Researcher: This site on archaeal dCTP deaminase mixes hydrophobic side chains with charged and polar ones, so a nanobody has to cover greasy surface while accommodating the charges beside it.

The target is: MLSDAEIRSLVTKGKLIVSNYREEQLTPNGYDLTAGMIRVPGENGSDGNIPARSFFLVSTLERLDMPSGIAGQIWLKSSFCRKGIIGSFGLVDSGFRGELTLALYNAADTAITIFTGRSIAQITFIRMSSEPAQTYEQRSGNYQNQTGVTTEPARR

The starting nanobody is: QVQLQESGGGSVQAGGSLKLSCAASGRTISDMYLGWFRQAPGQDREFVATITRKGRTTYADSVKGRFTISRDNAKNTGYLQMNSLKPEDTAVYYCAAEVVDPNYDYYSDVYWGQGTQVTVSS

Modelled complex:
Amino acid sequence: MLSDAEIRSLVTKGKLIVSNYREEQLTPNGYDLTAGMIRVPGENGSDGNIPARSFFLVSTLERLDMPSGIAGQIWLKSSFCRKGIIGSFGLVDSGFRGELTLALYNAADTAITIFTGRSIAQITFIRMSSEPAQTYEQRSGNYQNQTGVTTEPARR
Amino acid sequence: QVQLQESGGGSVQAGGSLKLSCAASGRTISDMYLGWFRQAPGQDREFVATITRKGRTTYADSVKGRFTISRDNAKNTGYLQMNSLKPEDTAVYYCAAEVVDPNYDYYSDVYWGQGTQVTVSS
Repeated sequence: MLSDAEIRSLVTKGKLIVSNYREEQLTPNGYDLTAGMIRVPGENGSDGNIPARSFFLVSTLERLDMPSGIAGQIWLKSSFCRKGIIGSFGLVDSGFRGELTLALYNAADTAITIFTGRSIAQITFIRMSSEPAQTYEQRSGNYQNQTGVTTEPARR
Repeated sequence: QVQLQESGGGSVQAGGSLKLSCAASGRTISDMYLGWFRQAPGQDREFVATITRKGRTTYADSVKGRFTISRDNAKNTGYLQMNSLKPEDTAVYYCAAEVVDPNYDYYSDVYWGQGTQVTVSS
């Protein structure tokens, strides 16, 4: 797991977090990601009001550029967990580039407002035991270079 | 516990400016994230701007470059400077706040003000 010093070193070299990086969002072992665009499927608004018992998507403001041999894990901040928000997060693959889309569910029986600009999740970065044999783009690439809330993969 | 009171709304011609204020009571805003939201009649409430405890700002695309959110912890007040106003900015504007303790990853439910009307005539 990369420390704050290792994360900063890579960011300074133009890797890991390449857009909207803020030093104060480093944690000892990760980085706090910022809620950007929020979408409740079927609604056009972006007010951050999430109805009770509703699925929603959040993009991050940060753009990632994952070096080969580094993967990421995403952890919902406990303050959201305590409000009844449940996250379903995939791994951030080695070689991924783009903004993240986080899938979440408001399990509470009341609506919850989420401020754009709030820290929503922490990412941790993990060195792989070896370099991948094929890049993310060679294997999948479905969400490469995504921006904002992405609900469908790019066509191959 | 926290009460928010907006002021500074009114009527203005397109191209004009207004400055909204959000006075907080019951607690210091130094512990709060502040936000502005707006709602036109028959529309969903929409995000306008937020500012963190340390002053990081985020804006809706529709207002970037025209609106500026700020805070004055000494006066316990948040602000929204609105420049180059357009008729589509006509709405009730709501101040919102969360009490935050980042050392414990804590934040409160959102507190809402009562709203202030902004009307922009063409």

Modeller: Every structure and binding outcome here comes from computation rather than measurement. Numbering runs sequentially along each chain and follows no antibody scheme.

Researcher: How would you categorise the binder mutation D105L, in CDR3?

Modeller: Affinity-reducing, by prediction, so the starting design stays. Binder D105 lies against target K77 and S79 and hydrogen-bonds to S78, S79 and, through its backbone, R82. The variant has no reliable pose, but leucine's inability to form side-chain hydrogen bonds is a plausible cause.

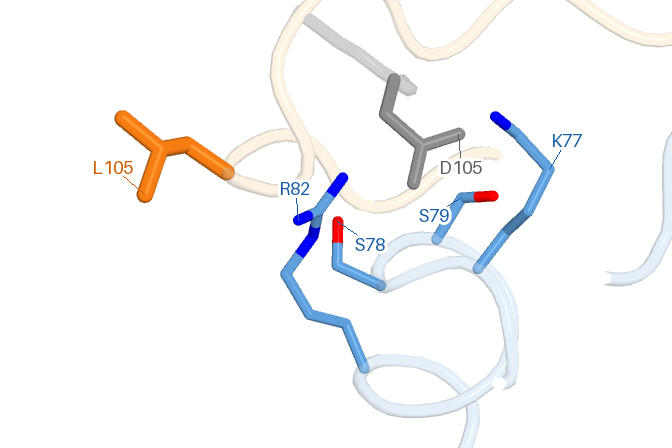
D105L is overlaid on the earlier pose, with the old side chain gray, the new one orange, and target K77, S78, S79 and R82 blue. Dashes in these pictures mark polar contacts in a single prediction; the text counts only contacts that most of the models share.

Researcher: Which way does affinity move with Y33K, in CDR1?

Modeller: Downward, as modelled, and it is dropped. The tyrosine rests on target F115 and R118. The lysine variant cannot be placed confidently; a positive charge probably sits poorly beside a phenyl ring and an arginine.

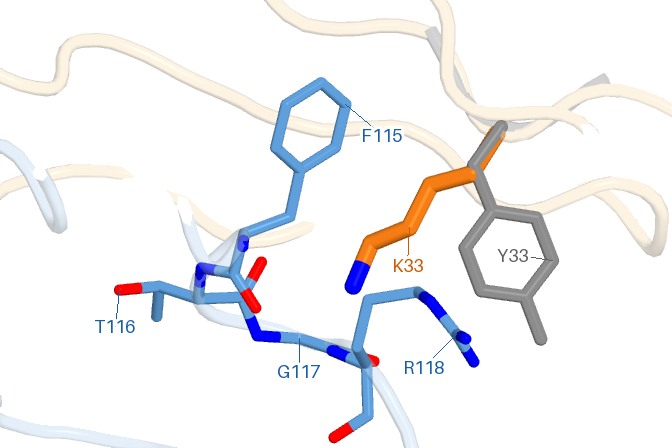
Y33K is overlaid on the earlier pose near target F115 and R118.

Researcher: Suppose E98K goes into CDR3. What happens to binding?

Modeller: It is predicted to weaken, so the glutamate stays. Binder E98 forms a salt bridge with target R118. No dependable pose emerges with lysine, but reversing the charge presumably turns attraction into repulsion.

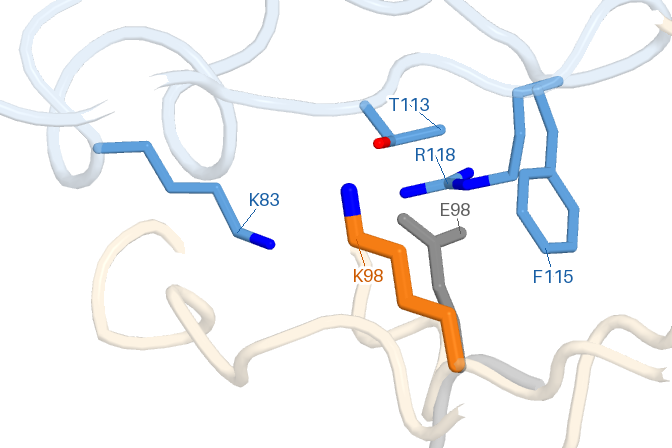
E98K is overlaid on the earlier pose near target K83, T113, F115 and R118.

Researcher: Which category does Y33M fall into?

Modeller: Strongly affinity-enhancing in the prediction, and it becomes the running best. Methionine keeps the packing against target F115 and R118 and adds G117. A flexible, uncharged chain may follow this loop more closely than a rigid ring.

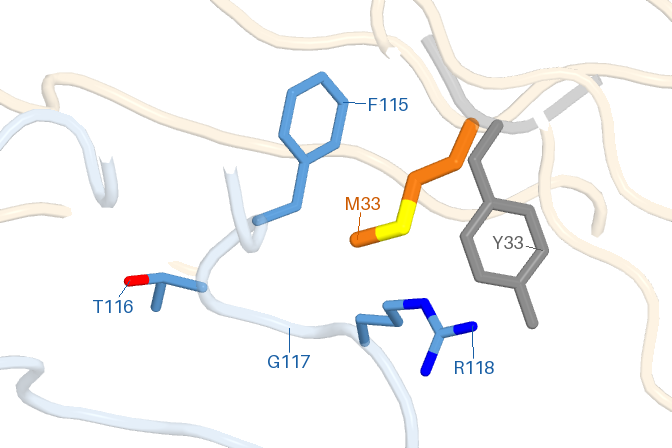
Y33M is shown with target F115, T116, G117 and R118.

Researcher: Where does R56F, in CDR2, take affinity?

Modeller: Sharply upward, by computation, and it is carried forward. The arginine hydrogen-bonds to target Q25 and the G117 backbone, but presses against the like-charged R22. Phenylalanine gives up those bonds and lies against target R22 and L61, while binder T58 gains a hydrogen bond to the target's T116 backbone. Less repulsion and more hydrophobic contact probably outweigh the loss.

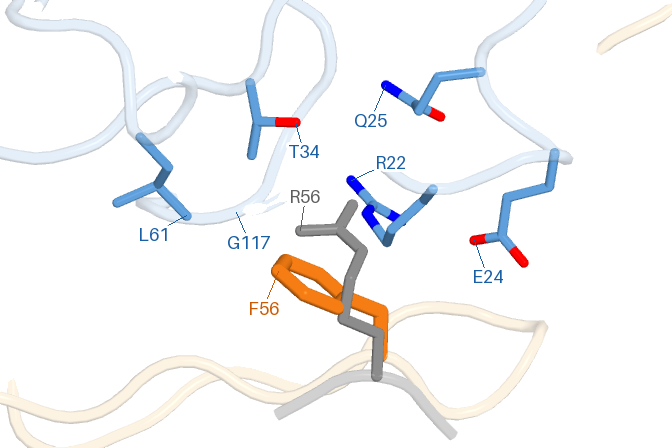
R56F is shown with target R22, Q25, L61 and G117.

Researcher: What if CDR3 receives Y107H+S108T?

Modeller: Little change in binding is expected, and neither is kept. Histidine preserves the tyrosine's backbone hydrogen bond to target K83 but loses its packing on R118. Threonine only grazes target K83, losing the serine's backbone bond. Hydrogen bonds from binder T58, Y104 and D105 also disappear, so the contacts don't explain the even result.

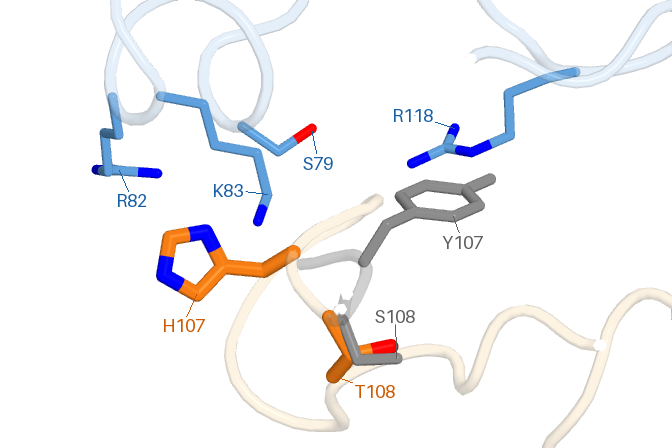
Y107H+S108T is shown with target S79, R82, K83 and R118.

Researcher: Is Y106D, in the same loop, enhancing, reducing or neutral?

Modeller: Affinity-neutral, as predicted, so the running best stands. Tyrosine merely brushes target S79 and R82, and aspartate brushes S79 and R118. Binder Y107 gains packing on target F80, K83 and I112 while binder Y104 and D105 lose contacts, changes that may cancel.

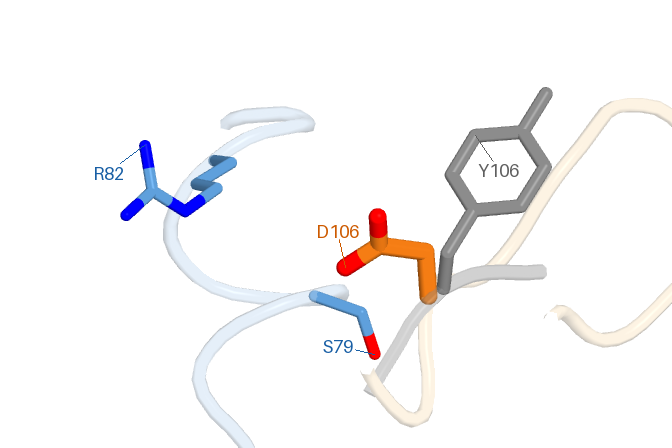
Y106D is shown with target S79 and R82.

Researcher: In which direction does M33L+G35L, in CDR1, shift affinity?

Modeller: Predicted affinity stays about level, and the pair is left behind. Binder L33 holds target F115 and G117 but loses R118, while binder L35 rests on target F115, which glycine hardly reaches. Elsewhere, binder D44 and R45 gain hydrogen bonds, T50 shifts its packing, and T58 lets go of target T116. Contact seems to be redistributed without net benefit.

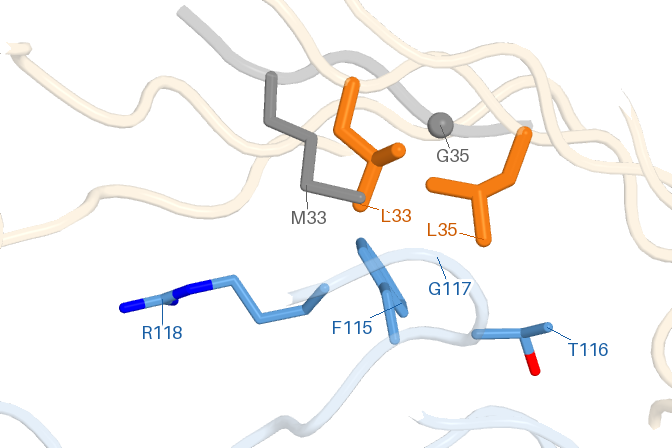
M33L+G35L is shown with target F115, T116, G117 and R118.

Researcher: Suppose CDR3 takes V100I+Y104D. How does binding respond?

Modeller: It is expected to improve, and both join the running best. Valine has no steady contact, whereas isoleucine reaches target R118. The tyrosine offers a backbone hydrogen bond to target R82; aspartate instead packs against K77, hydrogen-bonds with S79 and forms a salt bridge with R118. Binder Y107 gains packing, while D105 loses its hold on target K77 and the S78 and S79 backbones. An acid plausibly suits this basic patch, but neither mutation can be credited alone.

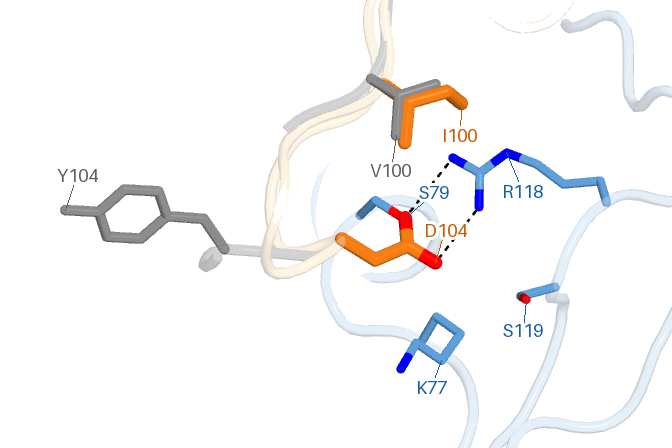
V100I+Y104D is shown near target K77, S79 and R118, with the old binder overlaid on the new pose.

Researcher: How do you classify A96Y+D105N, both in CDR3?

Modeller: Severely affinity-reducing, by prediction, and it is discarded. Binder A96 sits against target F115, while D105 now only skims target S78, S79 and R82. The variant has no trustworthy pose. Tyrosine may be too bulky for alanine's space, though its effect cannot be separated from the lost charge.

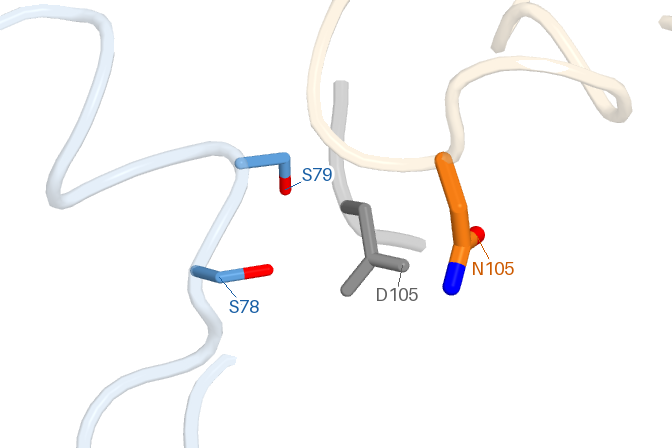
D105N is shown with target S78 and S79.

Researcher: Which way does affinity go with F56R+D105G?

Modeller: Steeply downward in the model, so neither is kept. The restored arginine regains its hydrogen bonds and forms a salt bridge with target E24, but abandons L61 and again brings positive charge beside R22. Glycine, like the aspartate, makes only glancing contact, and binder K54, T58 and D104 lose packing. Given the R56F result, arginine is the likelier cause, though glycine may contribute by loosening CDR3.

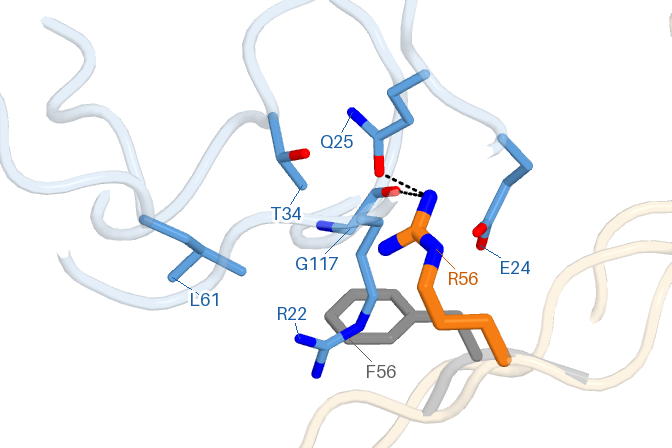
F56R is shown with target R22, E24, Q25 and L61.

Researcher: What would K54N, in CDR2, do to binding?

Modeller: Very little, the prediction suggests, and lysine stays. It leans on target E24, which asparagine scarcely meets, so that contact appears dispensable.

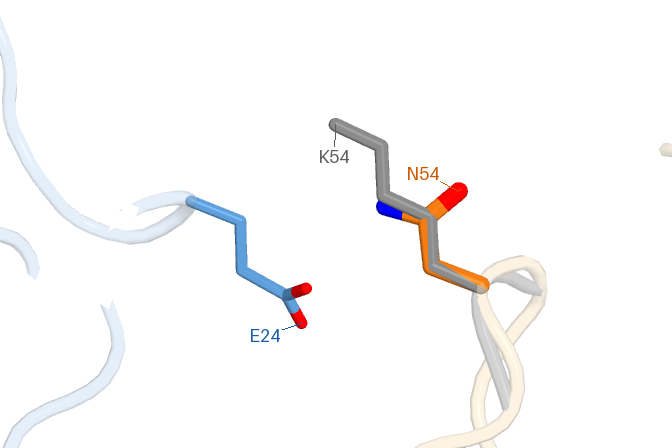
K54N is shown with target E24.

Researcher: What category fits D105T?

Modeller: Affinity-neutral, as computed, and it is not adopted. Threonine replaces the aspartate's faint contacts with a backbone hydrogen bond to target R82, and binder D44 meets target G45. Compared with the earlier leucine, threonine may be tolerated because it is small and polar, or because binder D104 now engages this patch.

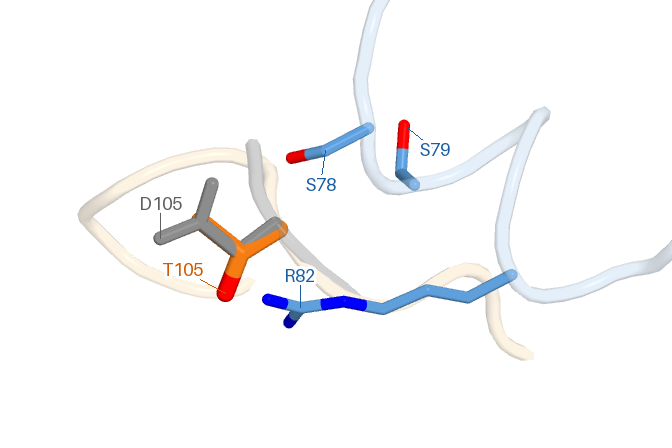
D105T is shown with target S78, S79 and R82.

Researcher: How does affinity move with D109S, in CDR3?

Modeller: Downward, by prediction, so aspartate remains. Its salt bridge with target K83 vanishes, and serine finds no stable partner. Binder T50 and D104 also lose contacts. Gains at binder R45, Y106 and S108, the last a hydrogen bond to target K83, apparently cannot replace the charge pair.

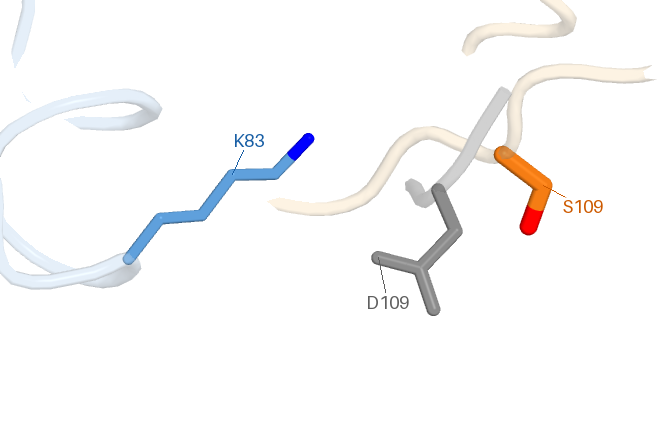
D109S is shown with target K83.

Researcher: Suppose Y106A is introduced. What follows for binding?

Modeller: Hardly any change is predicted, and the running best stands. Tyrosine only skirts target S79 and R82, and alanine just grazes S79. As with Y106D, the ring seems to contribute little.

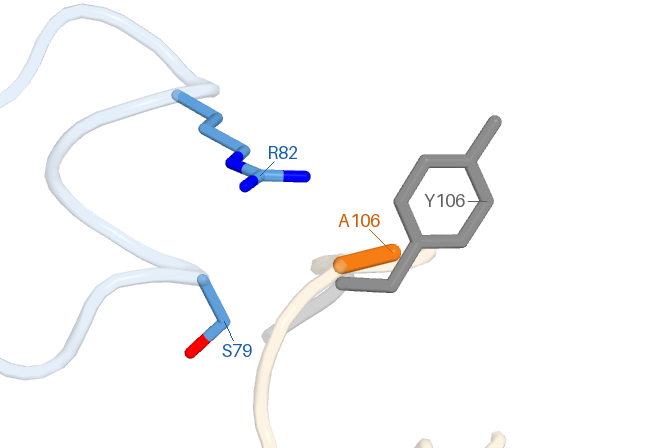
Y106A is shown with target S79 and R82.

Researcher: Which design is best overall?

Modeller: The one carrying Y33M+R56F+V100I+Y104D. It is predicted to bind far better than the start, with a confidently modelled interface.

Its sequence is: QVQLQESGGGSVQAGGSLKLSCAASGRTISDMMLGWFRQAPGQDREFVATITRKGFTTYADSVKGRFTISRDNAKNTGYLQMNSLKPEDTAVYYCAAEVIDPNDDYYSDVYWGQGTQVTVSS

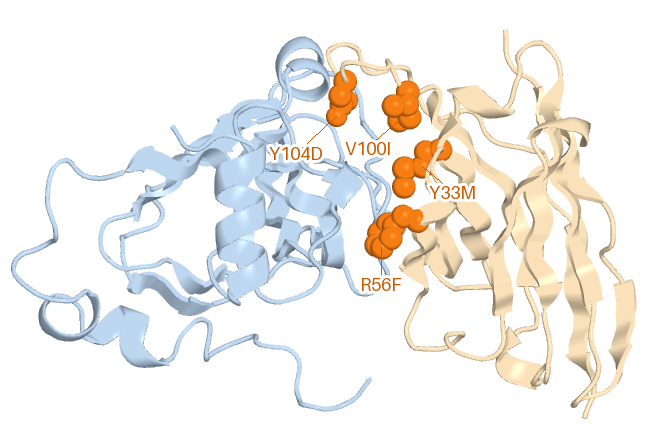
The whole final complex shows the target in pale blue, the binder in pale orange, and side chains that differ from the start as orange spheres.

Researcher: What does this target want from a binder?

Modeller: The predictions favor uncharged packing around target F115, supplied by binder M33, F37, T50, A96 and V110, with a flexible hydrophobic chain at 33 and probably a small one at 96. They favor phenylalanine at binder 56, against target R22 and L61. They also favor acids facing the other basic residues: binder E98 and D104 with target R118, and binder D109 with target K83. Binder I100 and Y107 add packing beside those pairs.

Binder positions 54 and 106 look tolerant, and 105 accepts threonine with D104 present. The predictions argue against positive charge at binder 33, 56 or 98, against removing the acid at 109, and against leucine at 105 while that position supplies the hydrogen bonds to target S78 and S79.